Substitutions in a minibinder against an SDR family oxidoreductase

The target is an SDR family oxidoreductase from Alphaproteobacteria: MGRIAITGGAGGIGAATVTLLQAAGLEAVSLDLAENPDAAESHIVDVSDEAQVAEALGRAGPLTGLVCIAGTNAFGRVEDLDWQDWRRVMAVNVRGAMLAMKHAQLSPGGAVVLMASVSAHIGTDGYTCYHASKGAVLGLMRATSGEFAPRGIRVNAVSPGWVDTPFTDRGLAVLPDPDAVRAGAGAAHILGRMARPEEVAEAIAFLLSDAASFVTGTELIVDGGFLRKR

The starting minibinder has 83 residues: SLIDEAFKERFDKLLEEAAKKAKEDGDYTQLLMLMETIADVAGEYIKKKLKRGEELSSSSKKDLEEFIKFYKKAKKIIAEASQ

Co-folded model of the target and the binder:
């Protein structure tokens, strides 16, 4: 029975991944700032804090896989960017993934999936640190794929476009009409819609599985054609 | 406090830029990222406070109210740009 640790396991994509993997008979271990009561194990962890990550992954024990989904964002053009926002985004999106890989007790033949984004390949004015962090995740994936290969461990990344997560569940009752937001984001994709969290989770599960036994050091883009839409 | 005057100035500047792109180019991407970023930052902040078993302090509630104001500004601009 395989055990998979998932950072960000209480969020939209993370929760869908926990559910999907457990339906396939695997044990999911969630590491998130919030509890996921559906996971086989749930640890309250700030992924940017090495002591917290090391303790949680020590308690999780031997793993057949690791999925790094935890992430955050900040706004600012490079000339106005707040240094503390840069540090926070890099600490969660990049250092958090590195710390999870450093401390995970990965078994020989295991697999790692990092969460990048279409934002690693494009720029949007005013989000300098987010785009930089997602580019860095791809660099981290490439470097660690070589380092982990002698142990038989594969390392890959998933890059989604816009993913339709429960936005109103965050308690912000003044949010705009969710259908209008979905329509605006959807139009940027060839498939005409945002991804469901489960669709990204399926790609993660594929990269974790033996069906991907010759797949390492690569990025699986799951963007409904976002990067190809004109 | 999490939200100081420099933060407010950067937010207002980015919001005005994003509104201009939405109105002139029909490109809502910056506005959508702004709204999602505010929700993520507010959510992360609240989760860290509650993780420690703490009730929200008056300072934390004030920061949350500011996040809601920023979100309402973005919503108004999206409505105006869609005219």
């Amino acid at each position: 029975m395989g055990r998979i640790a998932i950072t960000g396991g209480a969020g939209g994509i993370g929760a869908a991944t926990v559910t999907l993997l457990q339906a396939a008979g695997l044990e999911a271990v969630s590491l998130d700032l919030a509890e996921n009561p559906d996971a086989a194990e749930s640890h309250i962890v700030d992924v940017s804090d090495e002591a917290q990550v090391a303790e949680a992954l020590g308690r999780a024990g031997p793993l057949t896989g690791l999925v790094c989904i935890a992430g955050t964002n900040a706004f600012g053009r490079v000339e106005d960017l707040d240094w503390q926002d840069w540090r926070r985004v890099m600490a969660v999106n990049v250092r958090g993934a590195m710390l999870a890989m450093k401390h995970a007790q990965l078994s020989p033949g295991g697999a790692v999936v990092l969460m990048a984004s279409v934002s690693a390949h494009i720029g949007t004015d005013g989000y300098t640190c987010y785009h930089a962090s997602k580019g860095a995740v791809l660099g981290l994936m490439r470097a660690t794929s070589g380092e982990f290969a002698p142990r038989g461990i594969r390392v890959n990344a998933v890059s989604p476009g816009w993913v339709d997560t429960p936005f109103t569940d965050r308690g912000l009752a003044v949010l705009p009409d969710p259908d209008a937001v979905r329509a605006g984001a959807g139009a940027a994709h060839i498939l005409g819609r945002m991804a469901r969290p489960e669709e990204v989770a399926e790609a993660i599960a594929f990269l974790l599985s033996d069906a991907a036994s010759f797949v390492t050091g690569t990025e699986l883009i799951v963007d409904g054609g976002f990067l190809r839409k004109r | 406090s999490l939200i100081d005057e420099a933060f407010k100035e950067r937010f207002d500047k980015l919001l005005e830029e994003a509104a201009k792109k939405a109105k002139e180019d029909g490109d809502y991407t910056q506005l959508l990222m702004l709204m999602e970023t505010i929700a993520d930052v507010a959510g992360e902040y609240i989760k860290k406070k509650l993780k420690r078993g703490e009730e929200l302090s008056s300072s934390s509630k004030k920061d949350l109210e500011e996040f809601i104001k920023f979100y309402k500004k973005a919503k108004k601009i999206i409505a105006e740009a869609s005219q």

All structures and changes in binding here are computed; none is measured.

The first mutant makes Val41→Asn and Ile68→Lys in the binder. Val41 grazes target Asn73 and Arg88, while Ile68 has no steady partner. Predicted binding hardly moves, so the starting design remains the incumbent. Asn41 is just as loosely engaged, and Lys68 finds nothing to hold.

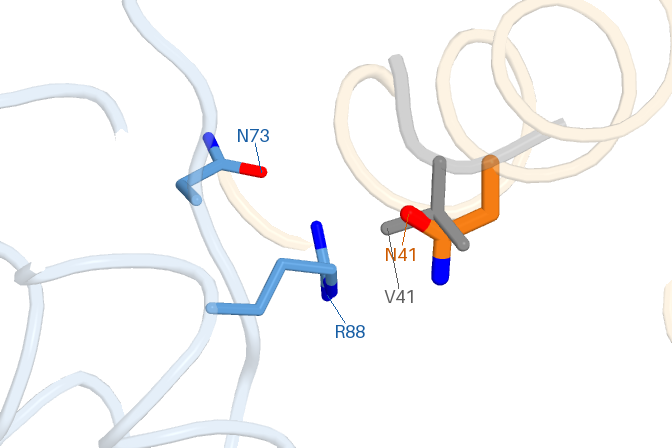
Val41→Asn, with the old side chain gray, the new one orange, and target Asn73 and Arg88 blue. Dashes in these pictures mark polar contacts in a single prediction; only those that persist from model to model count as bonds in the text.

Next come Leu14→Ile, in helix 1 against target Phe75, Gly126 and Tyr127, and Thr29→Asn, in helix 2 against target Thr124. The pair is expected to help and becomes the incumbent. Ile14 makes only glancing contact, but Asn29 hydrogen-bonds to target Trp162 and rests against target Phe226. That bond is a plausible source of the gain, though neither substitution is tested alone.

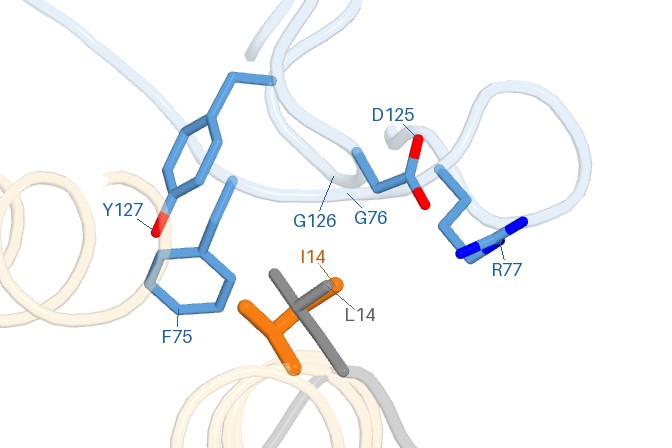
Leu14→Ile beside target Phe75, Arg77, Gly126 and Tyr127.

Met35→Ala shortens a side chain lying on target Gly171 and Leu175, and Lys51→Glu reverses a charge beside target Ile44. This is expected to hurt badly and is dropped. The binder cannot be placed reliably; lost packing and repulsion from nearby target Asp46 are both possible causes.

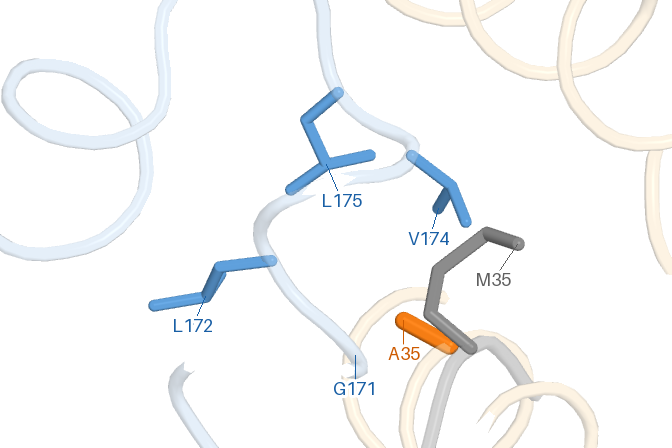
Met35→Ala with target Gly171, Leu172, Val174 and Leu175.

Tyr28→Phe alters a ring touching target Val181 and Gly184, while Glu36→Gln neutralizes a residue that meets target Trp162 and hydrogen-bonds to target Thr168. No real change is expected, and the incumbent stays. Phe28 keeps only the glycine contact and Gln36 loses the bond, perhaps offset by new packing at binder Ile14.

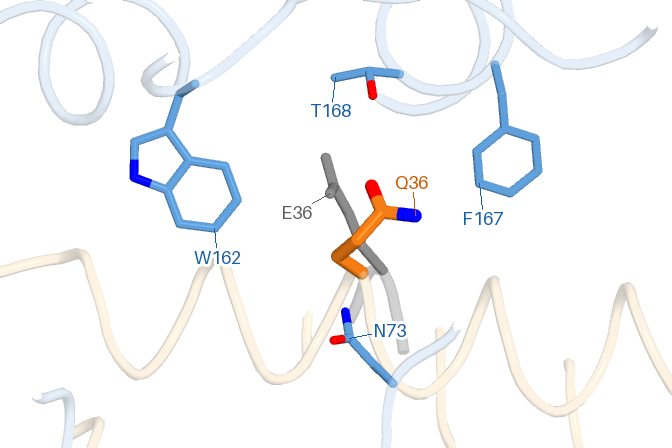
Glu36→Gln near target Trp162, Phe167 and Thr168.

Lys21→Asn, Thr37→Tyr and Ile78→Val change one residue in each helix. Lys21 pairs with target Asp125, Thr37 hydrogen-bonds to target Asn73, and Ile78 lies on target Leu175 and Pro176. Together they are expected to hurt, and none is kept. The model settles on no trustworthy arrangement, but a bulky ring may fit poorly where the small threonine sits.

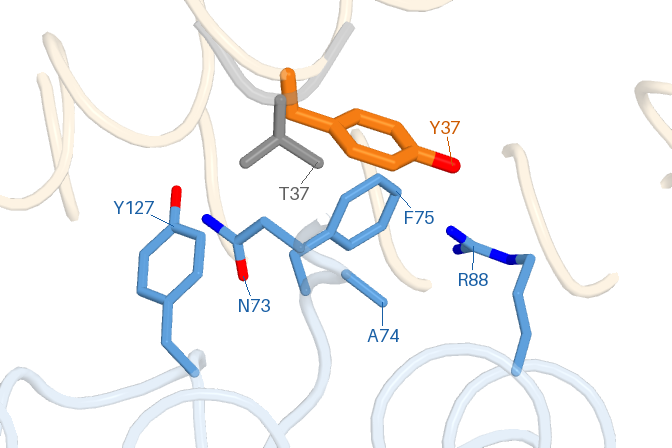
Thr37→Tyr among target Asn73, Ala74, Phe75, Arg88 and Tyr127.

Another mutant combines Phe11→Ile, Glu44→His and Tyr71→Val. Phe11 touches target Phe75, Glu44 bonds to target Thr72 and Arg88, and Tyr71 covers target Gly171 and Val174. A large loss of binding is predicted, so the incumbent stands. The new contacts are uncertain, although shrinking two aromatics and removing a salt-bridging acid could weaken three separate patches.

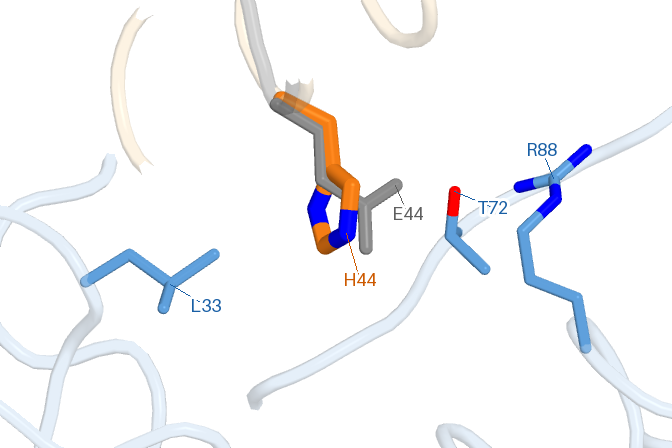
Glu44→His with target Leu33, Thr72 and Arg88.

Lys51→Met, Ile68→Lys and Lys75→Phe follow. Lys51 leans on target Ile44, Ile68 is unengaged, and Lys75, in helix 3, lies against target Val174 and Leu175. These are expected to help, and all three carry forward. Met51 spreads across target Leu33, Ile44, Val45 and Asp46, the binder's new Phe75 adds target Gly171, and Lys68 stays free. Both replaced lysines were facing nonpolar surface, which probably suits hydrophobic side chains better.

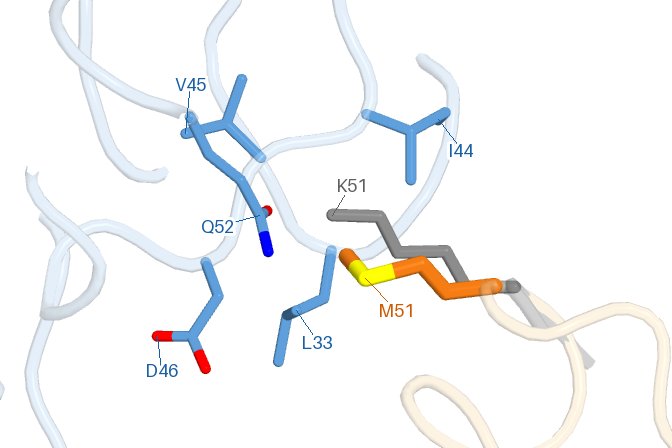
Lys51→Met beside target Leu33, Ile44, Val45 and Asp46.

Arg10→Tyr and Phe11→Glu arrive with Ser82→Val. Arg10 and Phe11 both contact target Phe75, the arginine also pairing with target Asp85, while Ser82 skims the surface around target Ala180. The mutant is expected to hurt severely and is set aside. No dependable complex emerges. Plausibly, losing a salt bridge and putting a carboxylate against an aromatic ring undermines helix 1.

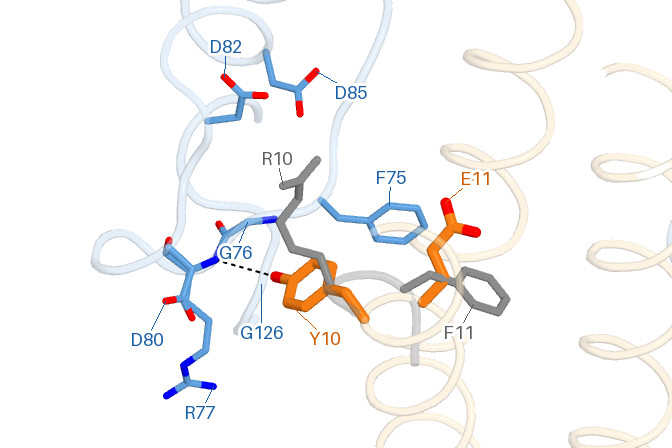
Arg10→Tyr and Phe11→Glu with target Phe75, Asp80, Asp82 and Asp85.

Asn29→Thr restores the starting residue where asparagine bonds to target Trp162, and Lys48→Glu replaces a lysine that touches target Leu33 and pairs with target Asp46. Predicted binding falls sharply, and neither is retained. Thr29 returns to target Thr124, and Glu48 has no lasting contact. The lost hydrogen bond and an acid facing an acid probably both contribute.

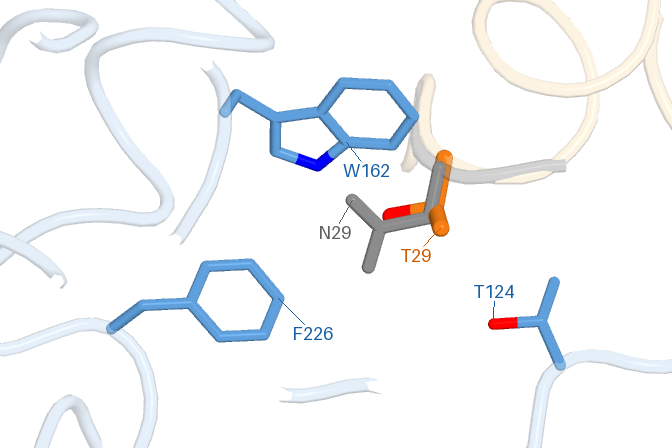
Asn29→Thr near target Thr124, Trp162 and Phe226.

Lys48→Tyr changes that same partner of target Asp46, alongside Tyr71→Lys, where the ring now rests on target Phe167. Expected to hurt greatly, this mutant is discarded. Its geometry is unresolved, but tyrosine cannot supply the salt bridge, and lysine brings a charge to a nonpolar patch.

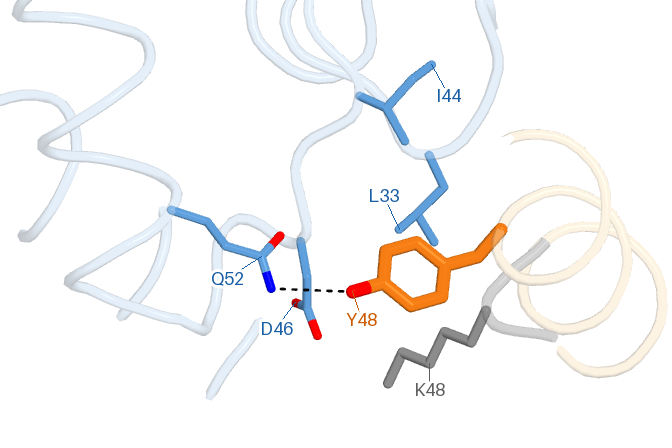
Lys48→Tyr with target Leu33, Ile44, Asp46 and Gln52.

Val41→Asn returns, this time with Lys48→Arg. The valine still only brushes target Asn73 and Arg88, and the lysine holds target Leu33 and Asp46. The combination is expected to help and takes over as incumbent. Arg48 preserves both contacts, and Asn41 now hydrogen-bonds to the backbone of target Asn73. Asn41 brought neither bond nor apparent benefit earlier, so the gain may reflect the arginine, the changed surroundings, or both.

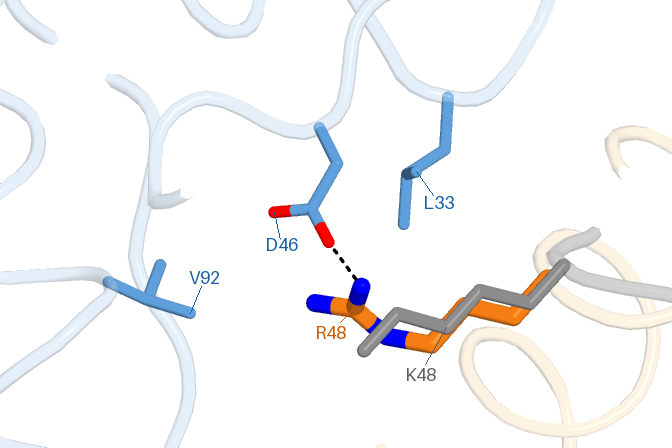
Lys48→Arg beside target Leu33, Asp46 and Val92.

Glu17→Asp shortens an acid that lies along target Arg77 and pairs with it; Glu36→Gln again alters the contact with target Trp162 and Thr168. The two are expected to hurt and are left behind. Asp17 keeps the salt bridge without the packing, Gln36 loses its bond, and binder Lys13 parts from target Glu79. Since Gln36 was tolerated in an earlier mutant, suspicion falls on the shorter acid, without proof.

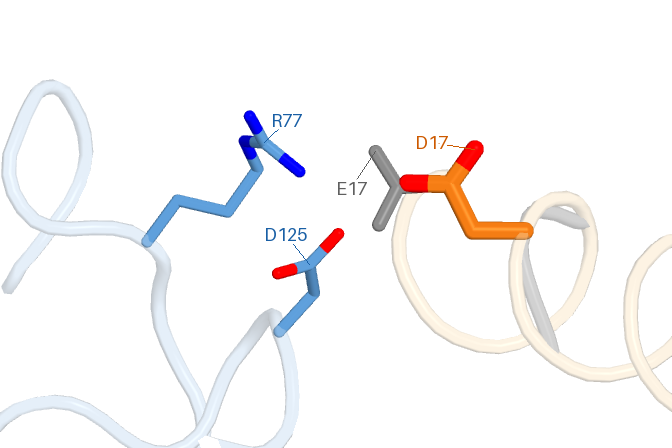
Glu17→Asp with target Arg77 and Asp125.

Near the end of helix 3, Ile78→Leu and Ala79→Lys replace residues touching target Val181 and Pro176, respectively. Binding is predicted to improve, and both join the incumbent. Leu78 reaches target Ala180 as well as Val181, whereas Lys79 scarcely meets the target. Leucine's different branching may fit this nonpolar surface better.

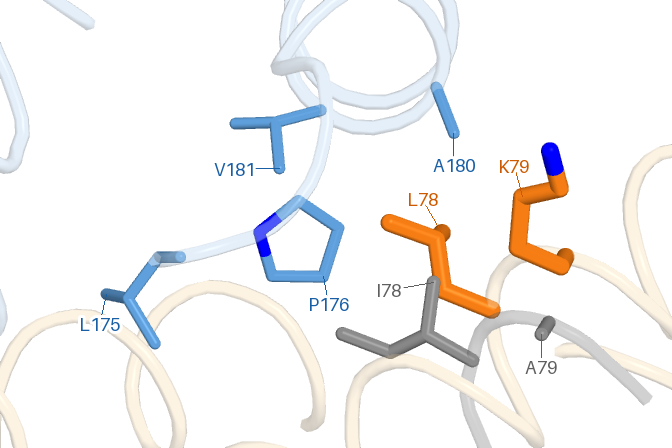
Ile78→Leu and Ala79→Lys near target Pro176, Ala180 and Val181.

Leu32→Trp, Met33→Phe and Phe75→Tyr enlarge three binder residues. Leu32 and Met33 share target Trp162, Met33 also meets target Thr124, Tyr127 and Tyr130, and binder Phe75 lies on target Pro176, Ala180 and Val181. The set is expected to hurt and is not adopted. Trp32 reaches more residues, Phe33 keeps the same partners, and Tyr75 shifts toward target Asp177 and Pro178. The added bulk may disturb the seating of the helices despite the wider contact.

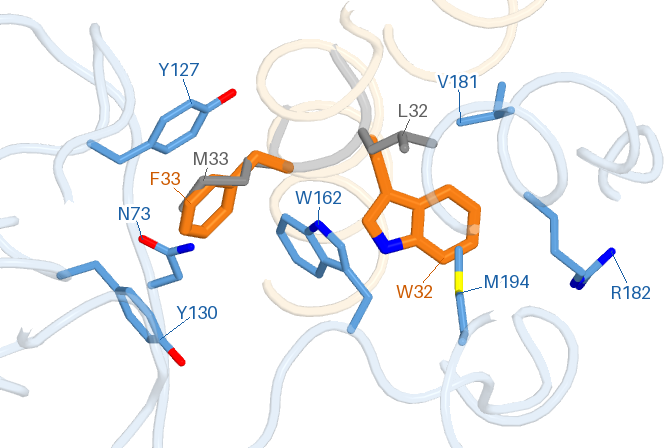
Leu32→Trp and Met33→Phe among target Tyr127, Tyr130, Trp162 and Val181.

Lys47→Arg changes a residue against target Leu33 and Ala34, while Leu50→Lys and Ser82→Leu change two with no steady partner. This mutant is expected to help, making it the incumbent. Arg47 keeps the same contacts, Lys50 stays off the target, and Leu82 settles onto target Ala180 and Ala183. Extending the hydrophobic face of helix 3 is the most visible explanation, though it is not isolated.

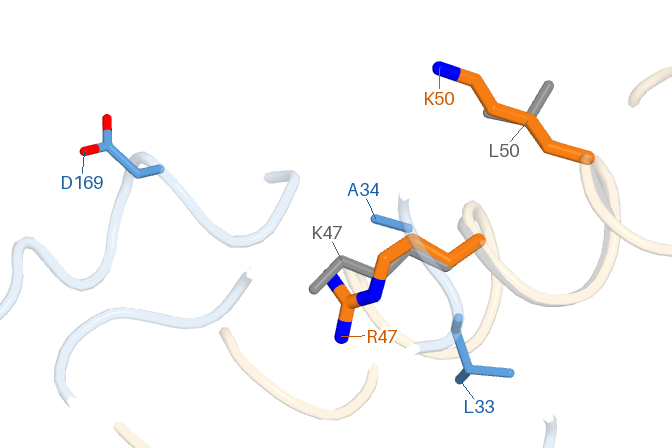
Lys47→Arg and Leu50→Lys with target Leu33, Ala34 and Asp169.

Lys13→Tyr replaces a lysine bridging target Glu79 and Asp80, and Thr37→Tyr again replaces the hydrogen-bond partner of target Asn73. They are expected to hurt a great deal, so the incumbent holds. Tyr13 lies on target Arg77 without either salt bridge, and Tyr37 keeps the packing but not the bond. Ring contacts apparently cannot make up for those polar interactions.

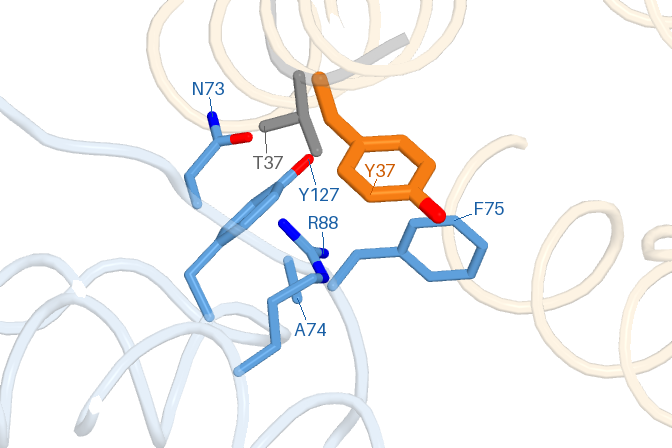
Thr37→Tyr beside target Asn73, Ala74 and Phe75.

Phe7→Ile removes a ring touching target Phe75, while Leu32→Lys and Met33→Lys replace the hydrophobic pair on target Trp162. The predicted loss is large, and the mutant is dropped. No binding mode is convincing, but burying two charges among largely nonpolar residues is probably costly.

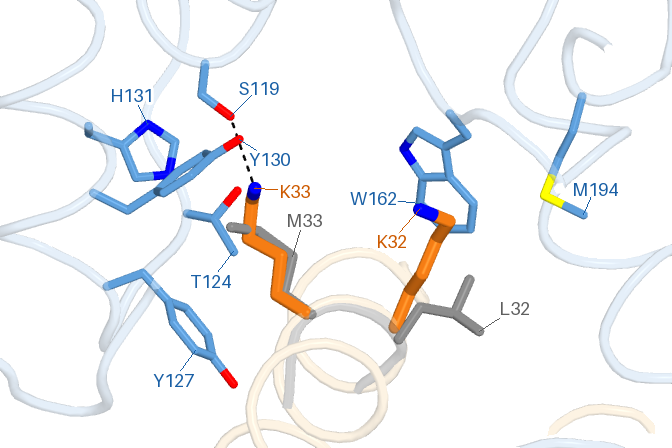
Met33→Lys and Leu32→Lys with target Thr124, Tyr127, Tyr130 and Trp162.

Asn29→Asp adds a charge at the contact with target Trp162 and Phe226, and Phe67→Leu trims a residue that grazes target Leu172. The expected effect is negligible, and the incumbent is unchanged. Asp29 keeps both the hydrogen bond and the packing, suggesting that an acceptor of this size serves whether charged or neutral.

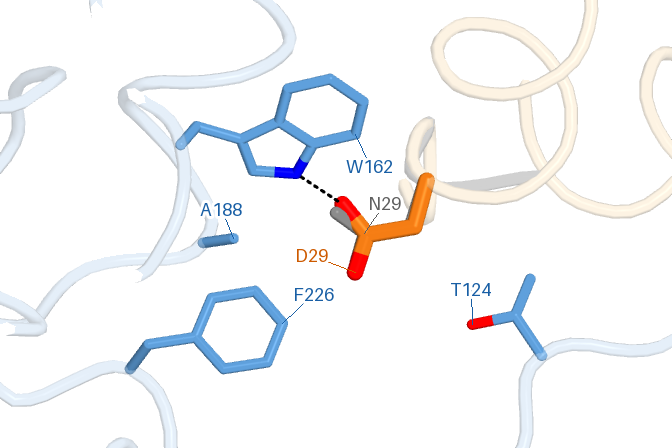
Asn29→Asp near target Thr124, Trp162, Ala188 and Phe226.

The best design is therefore the incumbent completed by Lys47→Arg, Leu50→Lys and Ser82→Leu. It has a confidently modelled interface and is predicted to bind far better than the start: SLIDEAFKERFDKILEEAAKKAKEDGDYNQLLMLMETIADNAGEYIRRKKMRGEELSSSSKKDLEEFKKFYKKAFKILKEALQ

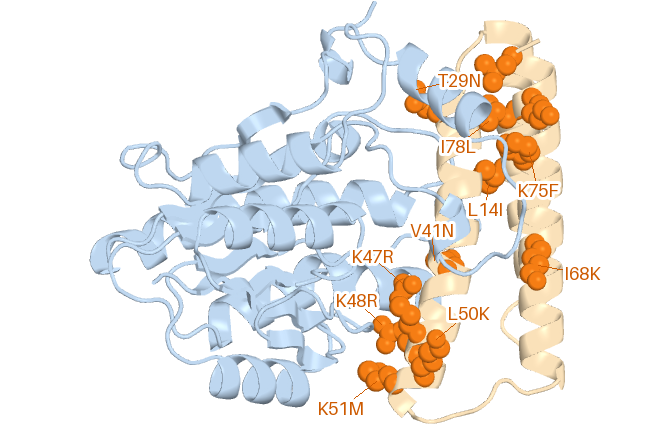
The final complex, with the target pale blue, the binder pale orange and side chains that differ from the start as orange spheres.

The predictions favor a hydrophobic center flanked by matched charges, although each preference is inferred from substitutions made in groups. On binder helix 2, Leu32 and Met33 suit the aromatic patch of target Tyr127, Tyr130 and Trp162. Around them, compact polar residues supply hydrogen bonds: Asn or Asp at 29 to target Trp162, and Thr37 and Asn41 to target Asn73. Farther along, the favored residues are Glu44 opposite target Arg88, a positive side chain at 48 opposite target Asp46, and Met51 over target Leu33 and Ile44.

On helix 1, the predictions favor keeping Phe7 and Phe11 against target Phe75, Arg10 and Lys13 facing target Glu79, Asp80 and Asp85, and Glu17 reaching target Arg77. On helix 3, they favor the largely nonpolar Tyr71, Phe75, Leu78 and Leu82 along the target surface from Phe167 to Ala183. They count against lysines or large rings at binder positions 32 and 33, tyrosine at 37, acids at 11, 48 or 51, loss of the ring at 71, and trading an established salt bridge for aromatic bulk.